Designing a minibinder against archease

How does a small protein hold on to an exposed β-strand? The strand's backbone offers hydrogen bonds, but water already satisfies them, so a partner must also suit the side chains around it. On our target, the protein archease, these include polar groups along the strand and hydrophobic ones on the neighbouring helices.

Target sequence: MMAHEEEDVRDYMMEEQKAIKDKYPPVNRKYEYLDHTADVQLHAWGDTLEEAFEQCAMAIFGYMTDTGTVEPLQTVVETQGDDLQSLLFHFLDEWLYKFSADEYVIPREVKILNIDQKNFKLWSIGWGEEFSLSKHPQGTEVKAIT

Starting binder, 86 residues: MLIILLEGSAQIIYPNAGRYEVDVFLMSSSDMEELMRKLIAALKQNLRELPMSPNLRRKVREVIRELERRVRNGEYEPFVRDLPDN

The predicted pose of the binder on its target:
């Protein structure tokens, strides 16, 4: 079957996305979306507080693209110091900032290395790559947590 | 530990025997009344559906009453609570 050059390019992109999904270990998804209109509720869970936070971060990025198409090529390290009650907010806000304003990196996976509740510090690391609409399917833009 | 944060977005963290549950609301508007009403509705839903200790259920009901009072009085200041389960 002969196809337009543009259709052939789209076919290669879909094959690349499938190959990426097959190349890397699947990430266990512990989140879901509720009320998928203009306002959305993210629901995430985990066996630990760290895991639940990680899944919240992945839910945000999974709303913006299919994170299964993201290769874990770059390492990003984040740290936050604040109070315990706002630790999740700042964790999510810093990851979103890294994506939207700093390096434009979208993570395939985020891991919390440590939550120091005594000193209100959170250390996290992520693996991903620069976001590109030529590679990553477009979902819904998340501009800010606040 | 139960953490409720309302500072232009709403976040709820529930301890649950053997795991943690987290709700985060992404709003297209920063209307604090709307956000507060959604937070109240979610807390009520979680009281019905999530396993909680009697002490945590009581604390959540107290937060719901306070949030409802704030909405009735037009009080939309940021709201942060840490409700330990003991």
């Amino acid at each position: 079957m002969m196809a337009h050059e543009e259709e052939d390019v789209r076919d290669y992109m879909m094959e690349e996305q499938k190959a990426i999904k097959d190349k890397y270990p699947p990430v266990n998804r512990k989140y879901e979306y509720l009320d998928h209109t203009a306002d959305v509720q993210l629901h995430a869970w985990g066996d630990t507080l760290e895991e639940a936070f990680e899944q919240c971060a992945m839910a945000i990025f999974g709303y913006m693209t299919d994170t299964g198409t993201v290769e874990p090529l770059q390492t990003v390290v984040e740290t936050q110091g604040d109070d315990l009650q706002s630790l999740l907010f700042h964790f999510l806000d810093e990851w979103l900032y890294k994506f939207s304003a700093d390096e434009y990196v979208i993570p395939r996976e985020v891991k919390i290395l440590n939550i120091d509740q005594k000193n209100f510090k959170l250390w996290s690391i992520g693996w991903g790559e620069e976001f590109s609409l030529s590679k990553h399917p477009q979902g819904t833009e998340v501009k800010a947590i606040t | 530990m139960l953490i409720i944060l309302l500072e232009g977005s709403a976040q709820i963290i529930y301890p649950n025997a053997g795991r943690y549950e987290v709700d985060v609301f992404l709003m297209s508007s920063s209307d604090m009344e709307e956000l507060m009403r959604k937070l109240i509705a979610a807390l009520k839903q979680n009281l019905r559906e999530l396993p909680m200790s009697p002490n945590l259920r009581r604390k959540v009901r107290e937060v719901i009453r306070e949030l409802e009072r704030r909405v009735r009085n037009g009080e939309y200041e940021p709201f942060v609570r840490d409700l330990p389960d003991n």

The binder's third strand starts out paired with the target's, making backbone hydrogen bonds to target Val40, Leu42, Ala44 and Gly46. Every swap is made in the binder, and each trial is compared with the running best. All structures and binding outcomes here are computed rather than measured.

1. Q: Binder Gln11, in the second strand, rests against target Leu88 and Phe89, while Leu26, in the third, touches target Val40, Leu42 and Val142. If we can afford only improvements, does Q11F with L26Y qualify? A: It doesn't; predicted binding is flat, and we stay with the start. Phe11 trades target Phe89 for Leu92. Tyr26 leaves target Leu42 but hydrogen-bonds to the backbone of target Lys143 and Ala144, and binder Asp23 loses its bond to target Gln41. Gains and losses may cancel.

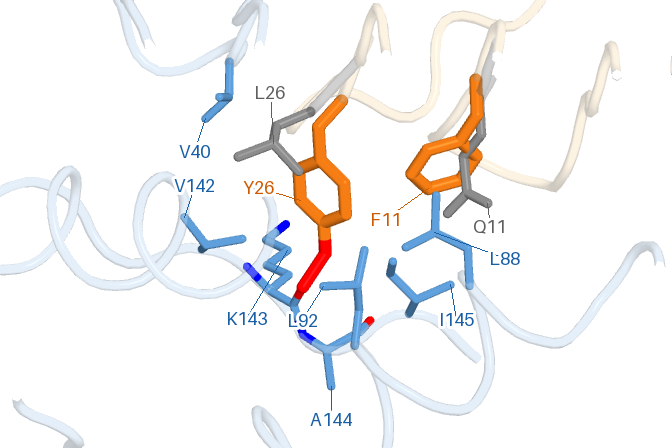
Q11F and L26Y, with old side chains gray, new ones orange, and target residues including Val40, Leu88, Leu92 and Lys143 blue. These views use one predicted model apiece and draw its polar contacts as dashes; only those that persist from model to model count as bonds in the text.

2. Q: Binder Gly8, in a loop, grazes target Ile145 and Thr146, and Phe25, on the pairing strand, lies against target Gln41. Should G8H with F25T be avoided? A: Yes, predicted binding drops sharply. No reliable arrangement of the complex emerges. Threonine may be too small to replace the ring, but we cannot separate the two swaps.

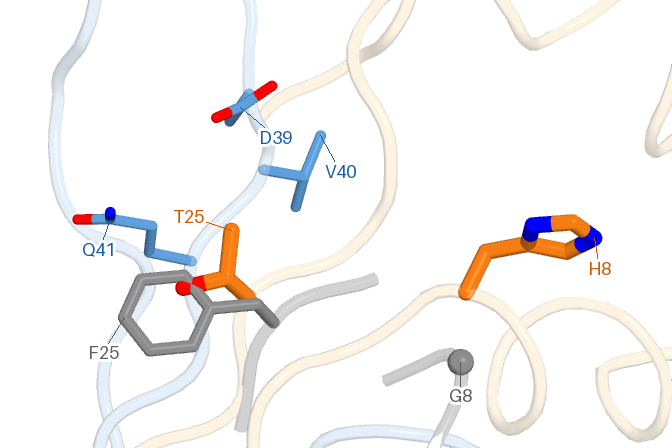
G8H and F25T, shown with target Asp39, Val40 and Gln41.

3. Q: F25Y adds a hydroxyl to that same ring beside target Gln41. Does it improve the fit? A: Yes, modelled binding improves, and this becomes the running best. Tyr25 still lies against target Gln41, while binder Gln11, Asp23 and Leu26 each give up an interaction. The contacts do not explain the gain.

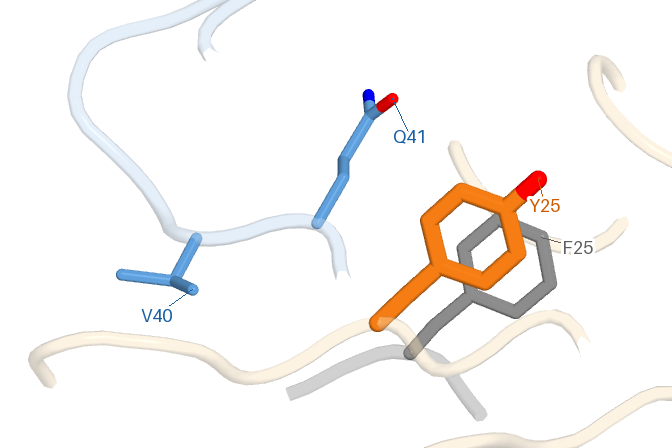
F25Y beside target Val40 and Gln41.

4. Q: Neither binder Asn46, in the first helix, nor Glu77, in a loop, touches the target consistently. What is the verdict on N46D with E77G? A: Strongly detrimental in the prediction. The binder can no longer be placed with confidence. A new charge on the helix or a more flexible loop could be responsible, but no contact tells us so.

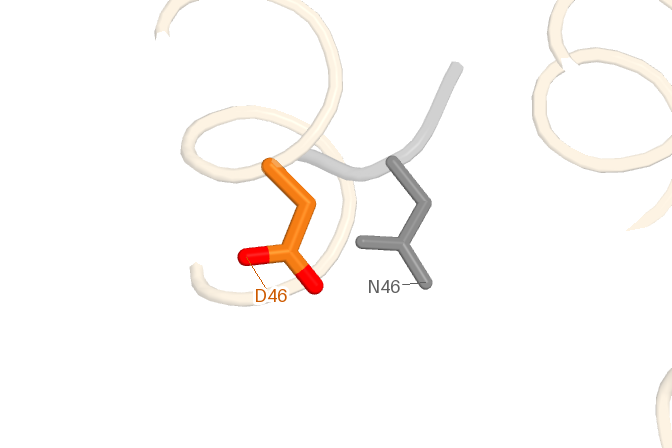
N46D, with no target residue near enough to draw.

5. Q: Y25K replaces the binder ring resting on target Gln41 with a flexible, positively charged chain. Would you keep it or drop it? A: Drop it; computed binding suffers badly, and no dependable complex is found. Since phenylalanine and tyrosine both serve here, the position probably needs a flat aromatic face to lay against the glutamine.

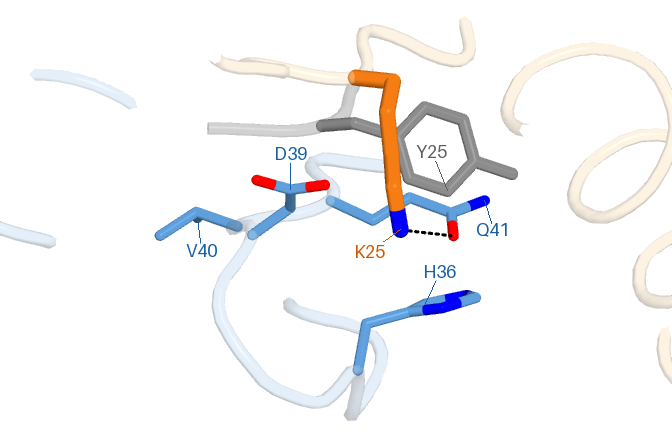
Y25K with target His36, Asp39, Val40 and Gln41.

6. Q: Binder Tyr20, early in the pairing strand, bonds backbone to backbone with target Gly46 and leans on target Thr48 and Leu49. Does Y20L earn a place on a tight budget? A: It doesn't; predicted binding falls steeply. The binder's placement becomes uncertain. Leucine has the same backbone groups, so the likely loss is the reach and broad surface of the tyrosine side chain.

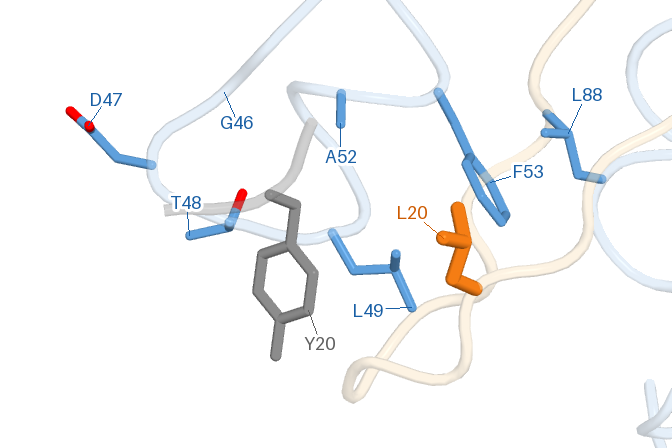
Y20L laid onto the earlier design's pose, near target Gly46, Thr48 and Leu49.

7. Q: Binder Ser28, in the loop after the pairing strand, hydrogen-bonds to target Asp39 through both backbone and side chain. Should we steer clear of S28Y? A: Yes, expected binding is far weaker. Tyr28 loses both bonds and only brushes target Ala38, Asp39, Thr140 and Glu141, although binder Lys38 gains a salt bridge to that aspartate. Serine's hydroxyl probably sits at just the distance the carboxylate needs, whereas tyrosine's lies too far out.

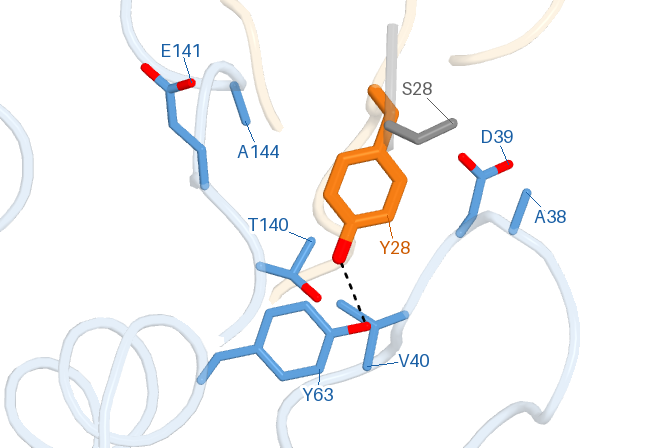
S28Y with target Ala38, Asp39, Thr140 and Glu141.

8. Q: Binder Asn16, in the second strand, has no lasting target contact, and Tyr25 lies on target Gln41. Does N16D with Y25F make the partners more complementary? A: Yes, predicted binding improves, giving a new running best. Phe25 stays on target Gln41, and binder Asp23 regains its bond to that residue. Binder Gln11 now touches target Phe89 and bonds to its backbone. Binder Glu34 no longer sits near the like charge of target Asp39, though binder Arg19 leaves target Trp45. Because Y25F restores the original residue, the advantage over the start belongs to N16D. Yet Asp16 makes no steady contact either, so its effect is presumably indirect.

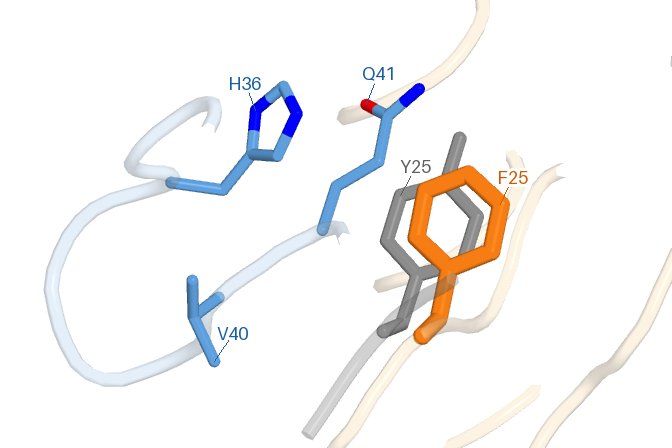
Y25F beside target His36, Val40 and Gln41.

9. Q: Two binder loop residues, Glu7 and Met27, respectively skim target Thr146 and rest on target Asp39. How do you judge E7W with M27Y? A: Highly detrimental to modelled binding. There is no trustworthy complex to inspect. These loops may lack room for large rings, though either swap alone could be the cause.

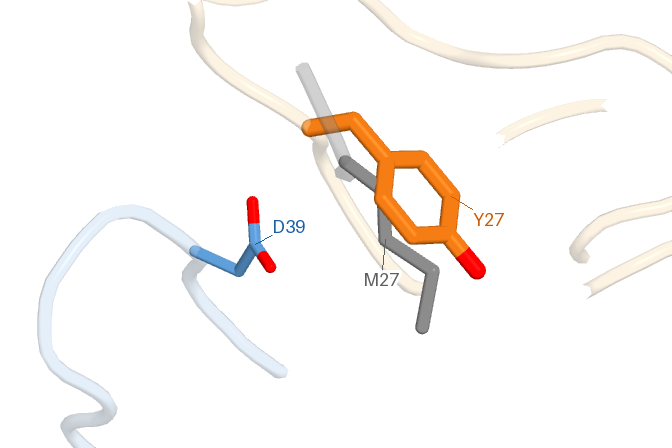
M27Y beside target Asp39.

10. Q: Binder Asp23, in the middle of the pairing strand, hydrogen-bonds to target Gln41 and His43, and binder Lys38, in the first helix, forms a salt bridge with target Asp39. Do we keep D23A with K38E? A: We drop it; predicted binding is much worse, with no convincing docked structure. Alanine cannot make those side-chain bonds, and glutamate would bring a negative charge toward an aspartate. Either or both could account for the loss.

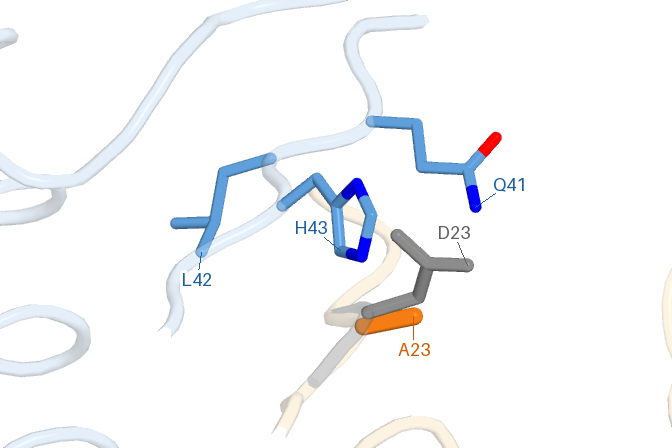
D23A with target Gln41, Leu42 and His43.

11. Q: Binder Val24 pairs with the backbone of target Leu42 and nestles against its side chain. If only gains are worth paying for, does V24F qualify? A: It doesn't; computed binding goes down a long way. Phe24 keeps those interactions and also reaches target Val40, Ile60 and Leu92. However, binder Gln11 loses its bond to target Phe89, binder Asp23 loses hold of target Gln41, and binder Glu34 again nears target Asp39. The larger side chain seems to gain hydrophobic contact at the expense of the surrounding fit.

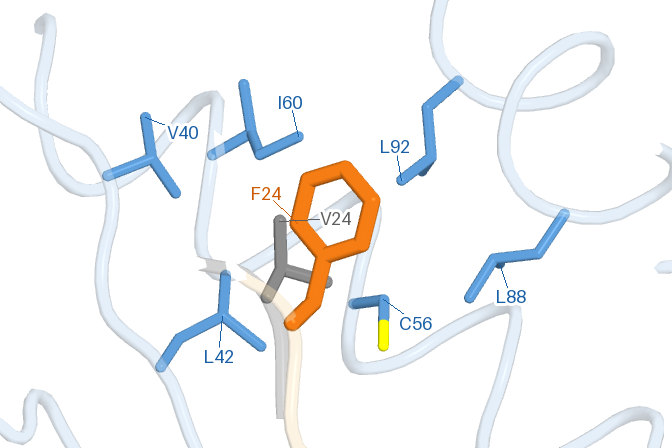
V24F among target Val40, Leu42, Ile60 and Leu92.

12. Q: Binder Glu21, on the pairing strand, touches and hydrogen-bonds to target His43. Should E21F be avoided? A: Not necessarily; it is predicted to be neutral, and the running best stands. Phe21 lies against target His43 and Trp45, while binder Arg19 regains target Trp45 and binder Val22 adds target Ala52 and Phe53. The added packing plausibly makes up for the lost hydrogen bond.

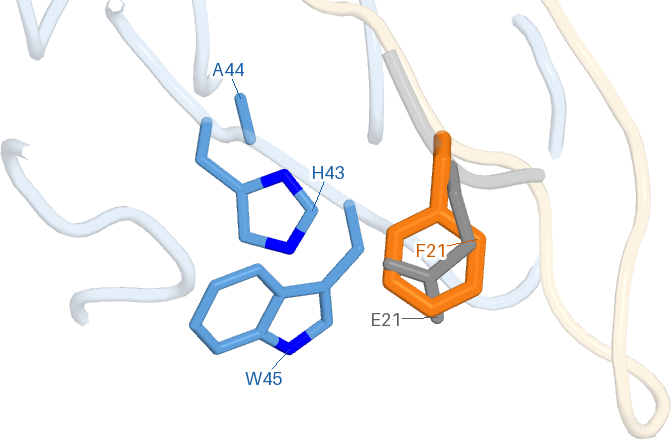
E21F with target His43, Ala44 and Trp45.

13. Q: Binder Ile4, in the first strand, only just reaches target Gln85 and Ser86, and binder Gly8 grazes target Ile145 and Thr146. Does I4T with G8N improve the interface? A: No, expected binding is essentially unchanged, so neither is carried forward. Thr4 has no consistent contact, and Asn8 settles against target Thr146. Both positions appear peripheral, and glycine is evidently not essential in this loop.

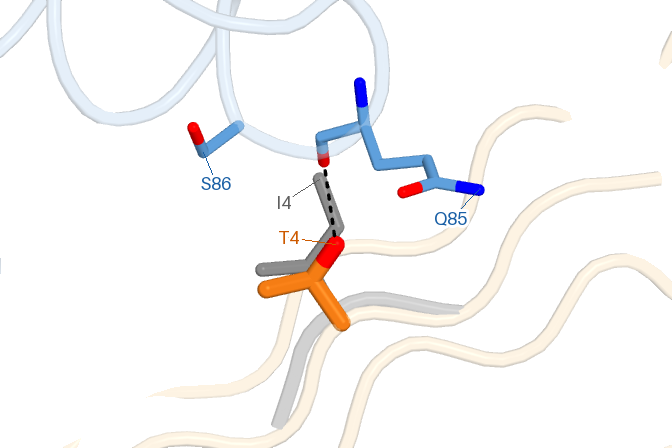
I4T near target Gln85 and Ser86.

14. Q: Binder Val24 sits on target Leu42, and Val80, in the binder's fourth strand, touches target Gln85. What is your verdict on V24W with V80W? A: Severely detrimental to predicted binding. Trp24 extends to target Leu92 and Ile145, and Trp80 hydrogen-bonds to target Gln85, but the binder shifts and its Gln11 loses target Phe89. The resemblance to V24F suggests too much bulk at position 24, although Trp80 may contribute.

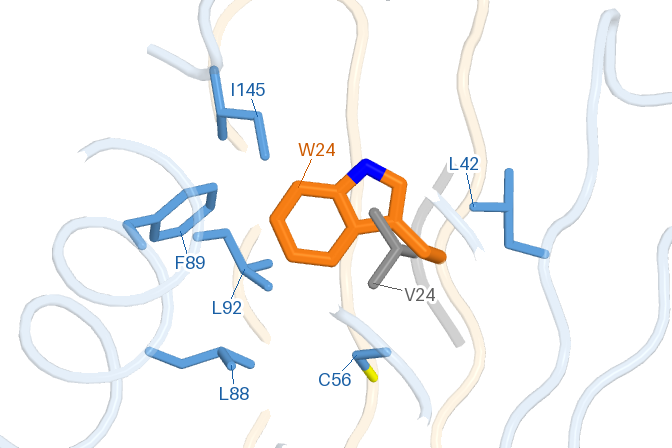
V24W among target Leu42, Phe89, Leu92 and Ile145.

15. Q: Binder Leu2, in the first strand, also rests against target Gln85. Would you keep L2Y or drop it? A: Either way; modelled binding hardly shifts, and the running best retains leucine. Tyr2 meets the same glutamine, so its ring and hydroxyl apparently add little.

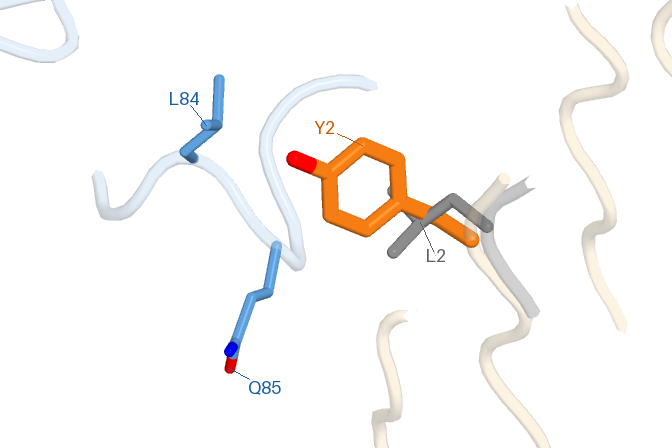
L2Y beside target Leu84 and Gln85.

16. Q: L2I moves the branch point of that same binder side chain beside target Gln85. Does it qualify as an improvement worth funding? A: It doesn't; predicted binding is level, and leucine stays. Ile2 makes only glancing contact with the glutamine, which suggests that little depends on this interaction.

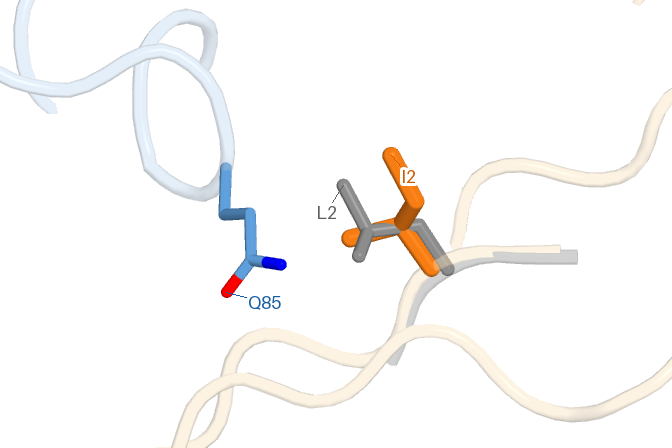
L2I beside target Gln85.

The best design overall comes from trial 8. It differs from the start only by N16D, yet it is predicted to bind far better, with a confidently modelled interface.

Final sequence: MLIILLEGSAQIIYPDAGRYEVDVFLMSSSDMEELMRKLIAALKQNLRELPMSPNLRRKVREVIRELERRVRNGEYEPFVRDLPDN

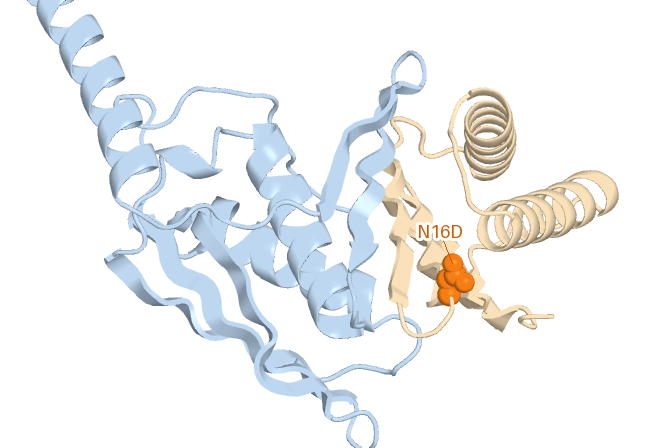
The whole final complex, with the target pale blue, the binder pale orange and the changed side chain, Asp16, as orange spheres.

So what does this target want? The predictions favor a binder strand paired through Tyr20, Val22, Val24 and Leu26, whose side chains meet a largely hydrophobic target surface, with binder Gln11 and Ile13 alongside on target Leu88. They prefer tyrosine to leucine at binder position 20, a compact valine at 24, an aromatic ring at 25 and a small hydrogen-bonding serine at 28. They also favor aspartate at 16, for reasons its contacts do not reveal.

Binder Asp23, facing target Gln41 and His43, and binder Lys38, facing target Asp39, look worth preserving, though they are only tested together. Binder Asn46, which bonds to target Gln41 in the final model, deserves similar caution. Positions 2, 4, 8 and 21 tolerate some change without predicted gain. What the predictions warn against is large rings at 24 or 28 and lysine at 25, and more generally, adding bulk that disturbs the hydrogen bonds around it.